Mutating a nanobody against 4a-hydroxytetrahydrobiopterin dehydratase

The starting design is a nanobody (VHH) that sits against the strands and neighbouring helix of 4a-hydroxytetrahydrobiopterin dehydratase from Ignavibacteriota. The target sequence may be one domain of that protein.

Target: MSLLDKSELDKYSTEIKGWDFFDKKIFKEFVFKNFSDALSFTLQVGIESEKKDHHPDICLHSWNKVNITLSTHSQGGITKKDIELAKIIDEL

Starting design: QVQLVESGGGSVQAGGSLRLSCAASGNVSSLSVMGWFRQAPGKEREGVAALFVSIDEPYYADSVKGRFTVSLDNAKNTVYLQMNSLKPEDTALYYCAAKLPGKGGLLGEVGVWDYWGQGTQVTVSA

Folding the sequences together gives this model.
Amino acid sequence: MSLLDKSELDKYSTEIKGWDFFDKKIFKEFVFKNFSDALSFTLQVGIESEKKDHHPDICLHSWNKVNITLSTHSQGGITKKDIELAKIIDEL
Amino acid sequence: QVQLVESGGGSVQAGGSLRLSCAASGNVSSLSVMGWFRQAPGKEREGVAALFVSIDEPYYADSVKGRFTVSLDNAKNTVYLQMNSLKPEDTALYYCAAKLPGKGGLLGEVGVWDYWGQGTQVTVSA
């Protein structure tokens, strides 16, 4: 699995909507109606991450918000693994 | 809407320090990311630092990591850029920028940012 180059980053940044790309990471904040929905989402992300053996930073904060940060630490940047998991997370 | 006003630019010798300020006014509670860009003569504007406002999480370009610190004063709606160990290569016009949520994209690209300040000049002499 190799780092995404400039043209791939440009392509994926328009393909996966709402994700911010910076400093070798991608970020998205999800907002829910209540704490229960935010906590449920957090756990679902954890389960999907374990299935893919690829683990984001997951931050449940402000009672109804979840920030997801993805990167591929072993490669020092963003890879297709990050993009693929981001797509799965967007569907939950 | 949001207005951004930078201050704190100036001239300093290499190895010195400066602190830039960016005061935000208007509908500031709507902002998701605040950041700093710089543009040296003859070069493209480049991202320097970003701060995700809701989680107070800073990020830095490799060229400034360890030397620059971005921070937020929520009470004053002001983001700061503390610049230490300045080098002649840091000479540039520095811009504050702010971004609304939901748009997404490459934060290093100027086109994804919704609001811009006027810029403040930083000059680092050898």
């Amino acid at each position: 699995m190799s780092l995404l180059d400039k043209s791939e980053l440009d392509k994926y940044s328009t393909e996966i909507k709402g994700w911010d790309f910076f400093d070798k990471k991608i970020f998205k904040e999800f907002v829910f109606k209540n704490f229960s929905d935010a906590l449920s989402f957090t756990l679902q992300v954890g389960i999907e991450s374990e299935k893919k053996d690829h683990h984001p930073d997951i931050c449940l904060h402000s009672w109804n918000k979840v920030n997801i940060t993805l990167s591929t630490h072993s490669q020092g940047g963003i890879t297709k693994k990050d993009i693929e998991l981001a797509k799965i997370i967007d569907e939950l | 809407q949001v207005q951004l006003v930078e201050s704190g630019g100036g001239s300093v010798q290499a190895g010195g320090s400066l602190r830039l300020s960016c005061a935000a006014s208007g509908n500031v509670s709507s902002l998701s990311v605040m950041g700093w860009f710089r543009q040296a003569p003859g070069k493209e504007r480049e991202g320097v630092a970003a701060l995700f406002v809701s989680i107070d999480e800073p990020y830095y370009a490799d060229s400034v990591k360890g030397r620059f610190t971005v921070s937020l004063d929520n009470a004053k709606n002001t983001v700061y850029l503390q610049m230490n160990s300045l080098k002649p290569e840091d000479t540039a016009l520095y811009y504050c920028a702010a971004k609304l949520p939901g748009k997404g994209g490459l934060l290093g690209e100027v086109g994804v940012w919704d609001y811009w300040g006027q810029g403040t000049q930083v000059t680092v002499s050898a």

Residues are numbered sequentially along each chain, without an antibody numbering scheme. All structures and outcomes here are computed predictions, judged at the interface, and none is measured.

The binder's CDR3 follows a target strand, with backbone hydrogen bonds from G105 to target W19 and F21, and from L107 to target F21. Binder L106 rests beside the target helix, while A50, F52, I55 and Y59 of CDR2 cover the sheet, and S54 hydrogen-bonds to target E29. Salt bridges join binder D62, K65, K99 and E109 to target K24, D23, D20 and K6, respectively.

Each candidate mutates the running best, initially this design, and is compared with it.

Problem 1. What does G104L do in CDR3? Solution. Computed binding goes down sharply. Binder G104 only grazes target G18, W19 and D20, and with leucine the complex cannot be placed reliably. The loop may need glycine's small size or flexibility here. The starting design stays.

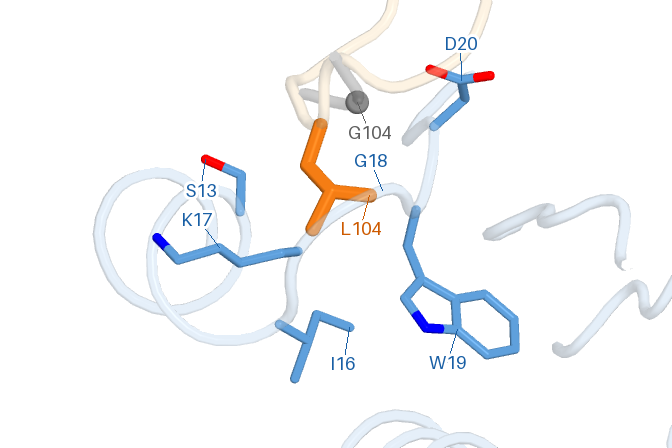
G104L laid onto the earlier pose near target G18, W19 and D20, with the old side chain gray, the new one orange and target residues blue. The close-ups each come from a single predicted structure, whose polar contacts are dashed; a bond that most other predictions lack is treated as absent in the text.

Problem 2. How does L106A, also in CDR3, fare? Solution. It is expected to reduce affinity and is dropped. Leucine nestles against target L9, D10, S13 and F21, whereas the alanine candidate has no dependable pose. A methyl group probably cannot fill this space between helix and strand.

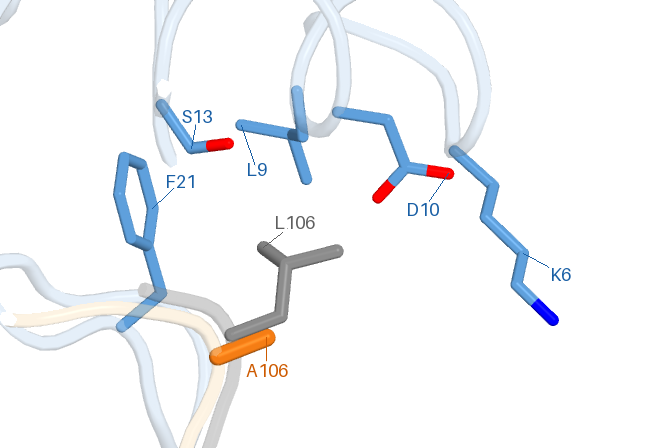
L106A beside target L9, D10, S13 and F21.

Problem 3. What follows from G105L in CDR3? Solution. The mutation is predicted to be strongly deleterious and is discarded. Glycine bonds through its backbone to target W19 and F21, and with leucine the binding mode becomes uncertain. Such a close approach may leave no room for a bulky side chain.

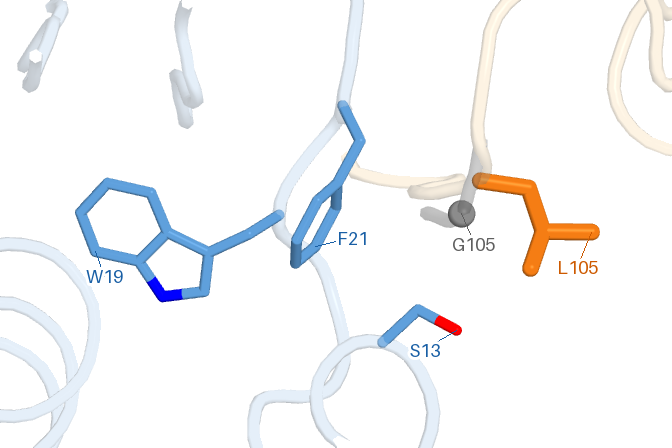
G105L beside target S13, W19 and F21.

Problem 4. How do G102A, G104A and L107Y act together in CDR3? Solution. The candidate is far inferior by the score and is set aside. Both glycines brush target G18, while binder L107 lies against target D20, F21 and F22. No reliable pose emerges after the mutations, and the loss cannot be assigned to any one of them.

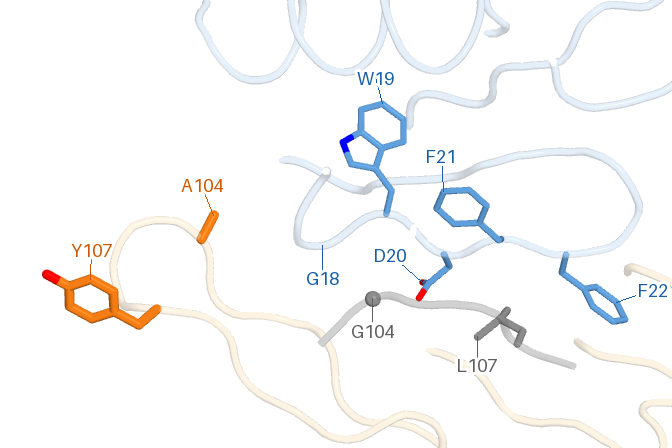
L107Y and G104A laid onto the earlier pose near target G18, W19, D20, F21 and F22.

Problem 5. What about F52V and I55V in CDR2, with G105Q in CDR3? Solution. Computed binding falls steeply, so none is kept. Binder F52 covers target D20 and F27, I55 meets target H61 and N67, and G105 pairs with the strand, but the candidate has no trustworthy pose. Given G105L, the glutamine is a suspect, though the smaller valines may contribute.

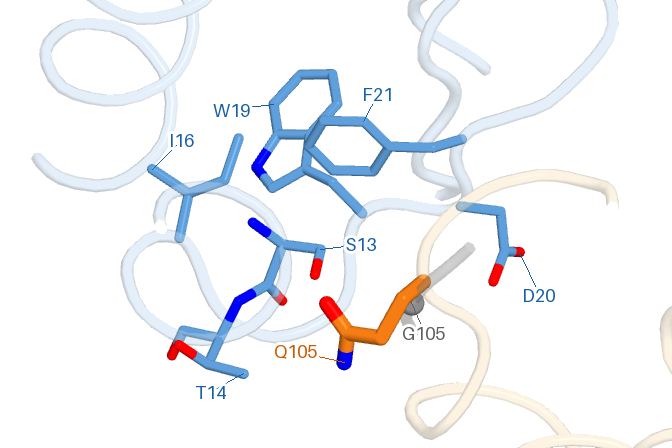
G105Q laid onto the earlier pose near target S13, W19, D20 and F21.

Problem 6. What is the effect of G105M alone? Solution. It is expected to reduce affinity greatly and is rejected. Glycine's backbone bonds to target W19 and F21 again give way to an uncertain pose. Methionine is more flexible than leucine, so the difficulty may lie in having a sizeable side chain at all.

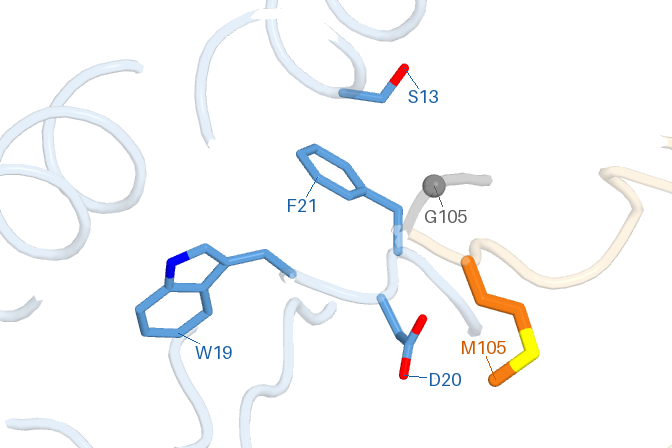
G105M beside target S13, W19, D20 and F21.

Problem 7. How do F52Y and I55M in CDR2 combine with V112A in CDR3? Solution. Computed binding goes up, and all three enter the running best. Binder Y52 stays on target F27 and hydrogen-bonds to target D20. The longer M55 reaches target C59 as well as H61 and N67. Position 112 has no steady contact before or after, and binder L107 loses its packing against target F21. The added contacts could explain the gain, but no mutation is isolated.

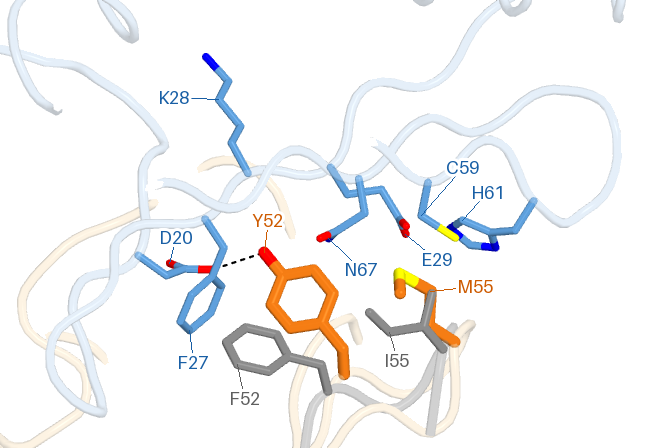
I55M and F52Y near target D20, F27, C59, H61 and N67.

Problem 8. What happens with E109S in CDR3? Solution. It is predicted to be deleterious, so glutamate stays. Binder E109 forms a salt bridge with target K6 while lying near the like-charged target D10. Serine holds no lasting contact, suggesting that the bridge is worth more than the repulsion costs.

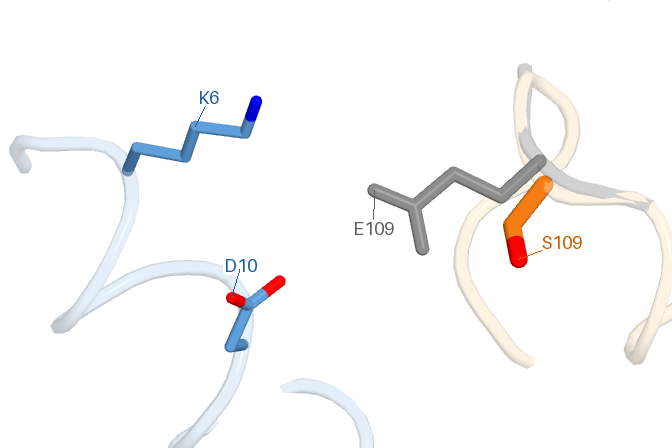
E109S near target K6 and D10.

Problem 9. How does G104L behave in the present running best? Solution. It is inferior by the score and is left out. In place of glycine's light touch on target G18, W19 and D20, leucine packs against target L9, D10 and F21 in a shifted pose. New contacts include a salt bridge from binder E57 to target K25, but binder Y59 leaves target F27 and binder D62 loses target K24. Both G104L candidates suggest that leucine fits the original arrangement poorly.

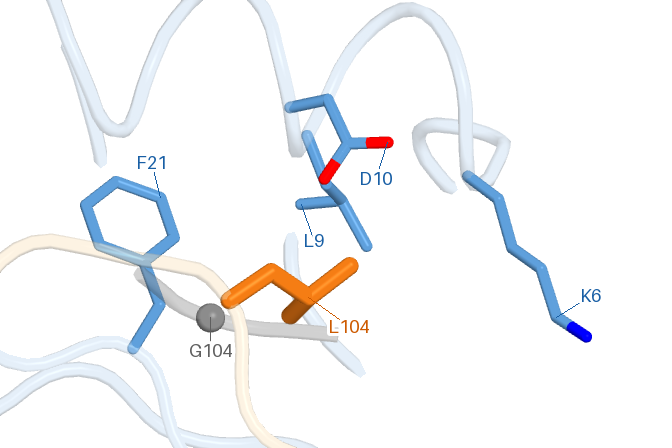
G104L near target K6, L9, D10 and F21, with the old binder laid onto the new pose.

Problem 10. What does Y59F change in CDR2? Solution. Computed binding goes down, and tyrosine is retained. Both rings lie on target F22 and F27, but phenylalanine loses the contact with target D23. The hydroxyl may help the residue span this partly polar patch.

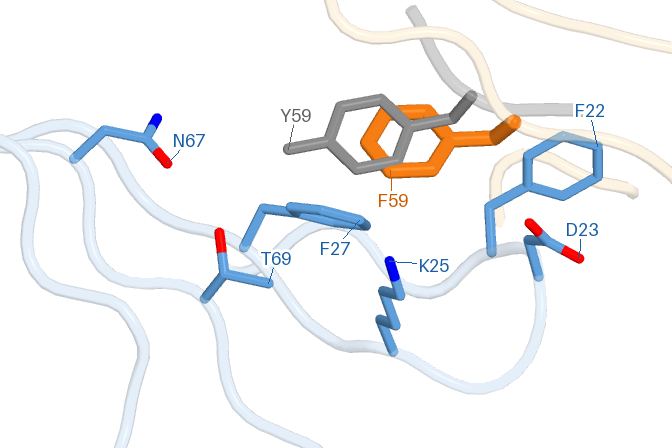
Y59F beside target F22, D23 and F27.

Problem 11. And Y59I? Solution. This mutation is predicted to be highly deleterious and goes no further. Tyrosine contacts target F22, D23 and F27, while the isoleucine candidate finds no convincing pose. A short, branched side chain probably cannot replace a flat ring against the two phenylalanines.

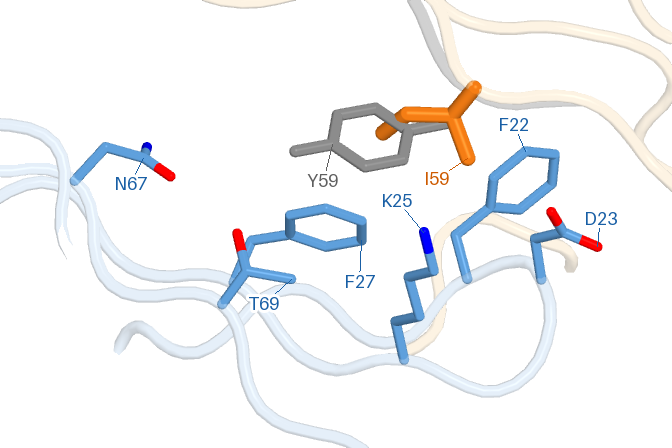
Y59I beside target F22, D23 and F27.

Problem 12. What comes of the charge reversal E57K in CDR2? Solution. It is expected to enhance affinity and joins the running best. Neither glutamate nor lysine touches the target consistently, so the contacts do not explain the gain. A longer-range electrostatic effect is possible.

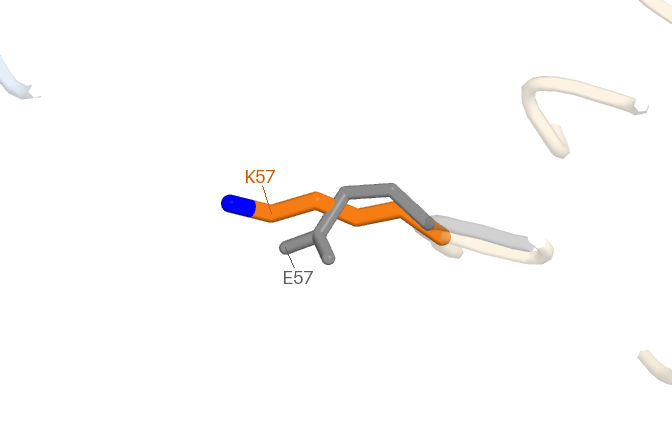
E57K, with no target residue close enough to be drawn.

Problem 13. With binder K57 in place, how does E109S fare? Solution. Computed binding again declines, and E109 remains. Serine gives up the salt bridge to target K6 along with the repulsion from target D10. The same result in two backgrounds supports a role for that bridge.

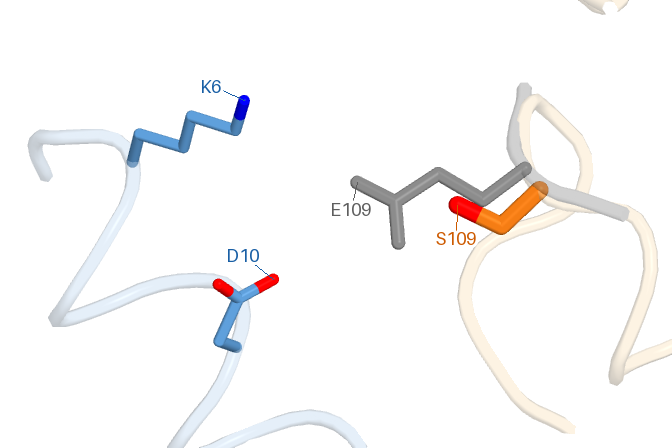
E109S near target K6 and D10.

Problem 14. What does Y59P do to CDR2? Solution. The candidate is far inferior by the score and is abandoned. Proline keeps contact with target F22, D23 and F27 but loses K25. Binder M55 leaves target C59, H61 and N67 for F27, and binder S54 meets target H61. Losing the aromatic ring and constraining the backbone may rearrange the loop.

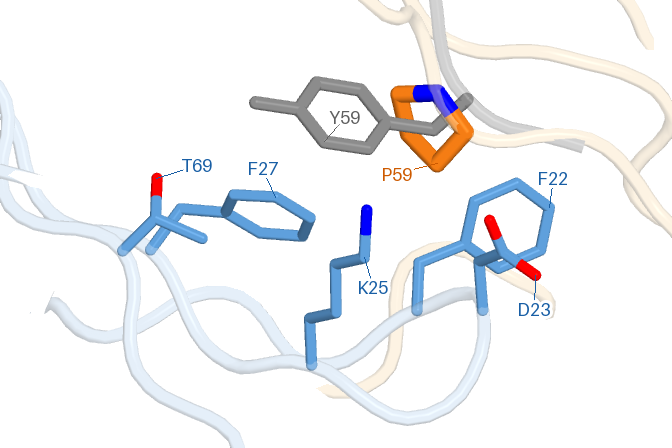
Y59P beside target F22, D23, K25 and F27.

Problem 15. How does V33L in CDR1 compare? Solution. It is predicted to be beneficial and is carried forward. Valine and leucine both only skim target D20, so the contacts offer no explanation. Leucine might support the neighbouring binder loops better.

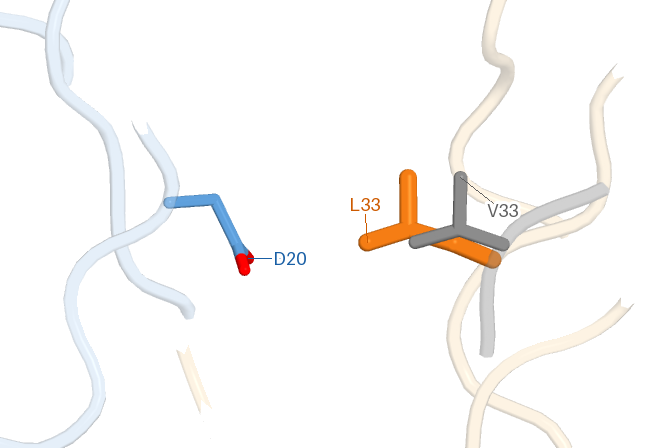
V33L near target D20.

Problem 16. What results from S54R in CDR2? Solution. It is expected to reduce affinity, so serine stays. Serine hydrogen-bonds to target E29, whereas arginine loses that bond and lies near the positively charged target K65. Binder Y52 also trades its hydrogen bond to target D20 for one to target N67. The lost bond to target E29 and the repulsion plausibly both matter.

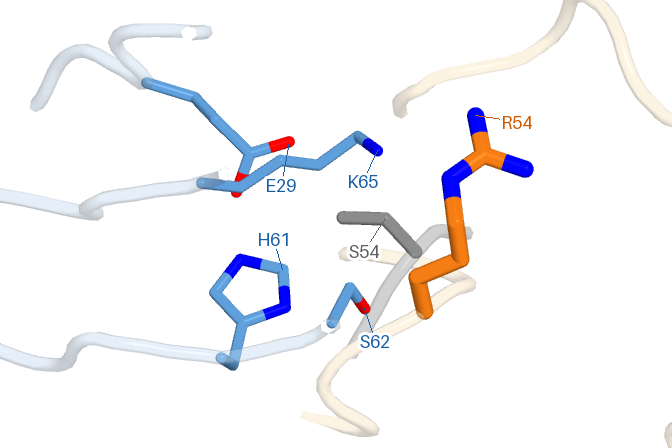
S54R near target E29, H61, S62 and K65.

Problem 17. How does Y59R in CDR2 fare with L106F and L107M in CDR3? Solution. Computed binding drops a long way, and none is adopted. Binder R59 keeps target F22 and F27 and hydrogen-bonds to T69, but loses D23 and K25. Binder F106 and M107 retain the leucines' partners, and binder K57 gains a salt bridge to target D57. Earlier results at position 59 cast suspicion on the arginine, although these mutations cannot be separated.

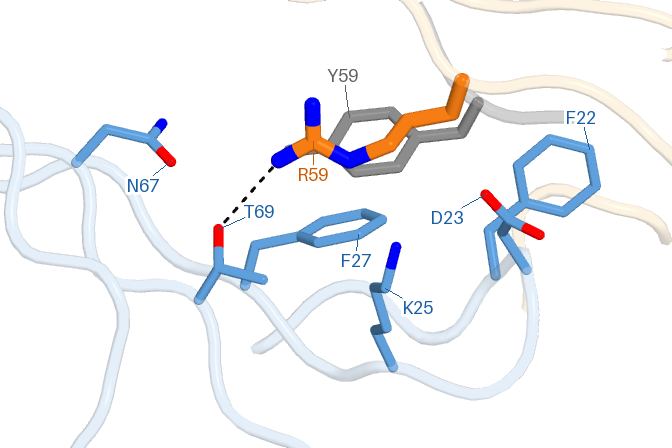
Y59R beside target F22, D23, K25, F27 and T69.

Problem 18. What is the effect of Y52L in CDR2? Solution. The candidate is superior by the score and becomes the running best. Tyrosine hydrogen-bonds to target D20 and rests on target F27 and E29, while leucine merely brushes target N67. The contacts do not account for this gain, but it suggests that the hydrogen bond is dispensable.

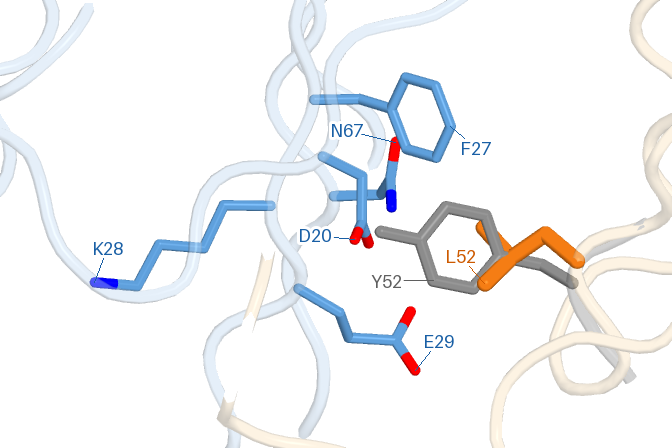
Y52L near target D20, F27, E29 and N67.

Problem 19. What does G108V do in CDR3? Solution. It is predicted to be deleterious, and glycine is kept. Glycine lightly touches target F21 and F22. Valine packs against F22, but binder L107 loses target F27, so the added bulk may displace a more useful neighbour.

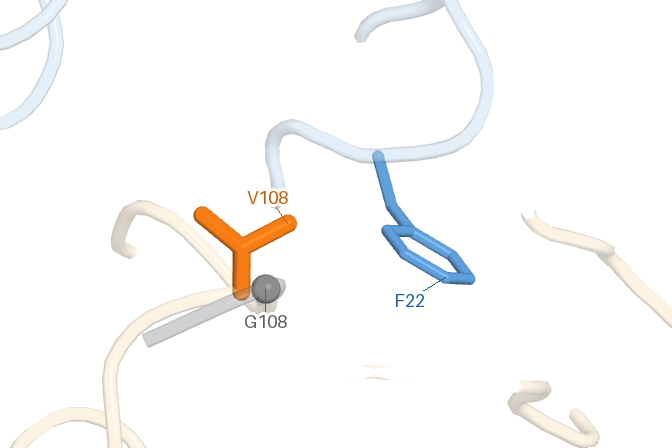
G108V beside target F22.

The overall best is candidate 18, which differs from the start by V33L, F52L, I55M, E57K and V112A. It is far superior to the start by the score, and its interface is predicted with confidence.

Final design: QVQLVESGGGSVQAGGSLRLSCAASGNVSSLSLMGWFRQAPGKEREGVAALLVSMDKPYYADSVKGRFTVSLDNAKNTVYLQMNSLKPEDTALYYCAAKLPGKGGLLGEVGAWDYWGQGTQVTVSA

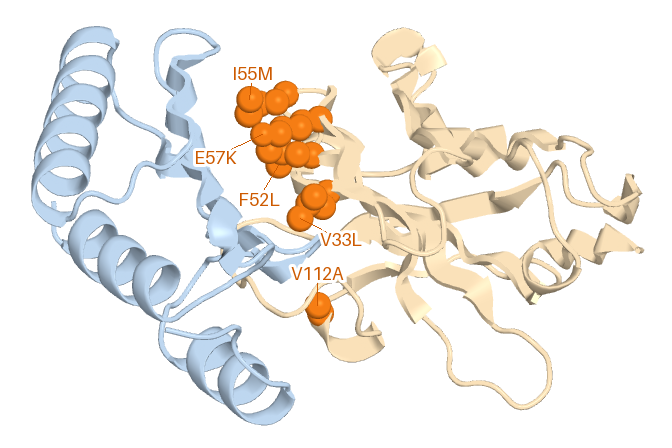
The whole final complex, with the target pale blue, the binder pale orange and side chains that differ from the start as orange spheres.

For this target, the predictions favor a CDR3 that hugs the strand, with binder G105 and L107 making backbone hydrogen bonds in the stretch from target W19 to F21. They favor leucine at binder position 106, between target L9 and F21, and retain leucine at 107, over target F22 and F27. Those two phenylalanines are also met by binder Y59, where tyrosine outperforms every replacement tried.

Around this core, the predictions favor a small hydrogen-bonding residue at binder position 54, facing target E29, and an acidic one at 109, facing target K6. Binder M55 fits against target C59, H61 and N67, though its own contribution is untested, as are the salt bridges from binder D62 and K65 to target K24 and D23. Binder L33, L52 and K57 are favored despite little direct contact.

The changes to avoid are bulk at binder glycines 104, 105 and 108, shrinking L106, replacing Y59, removing the charge at 109, and placing arginine at 54. A new contact is a poor guide to predicted affinity when it comes at the expense of those already in place.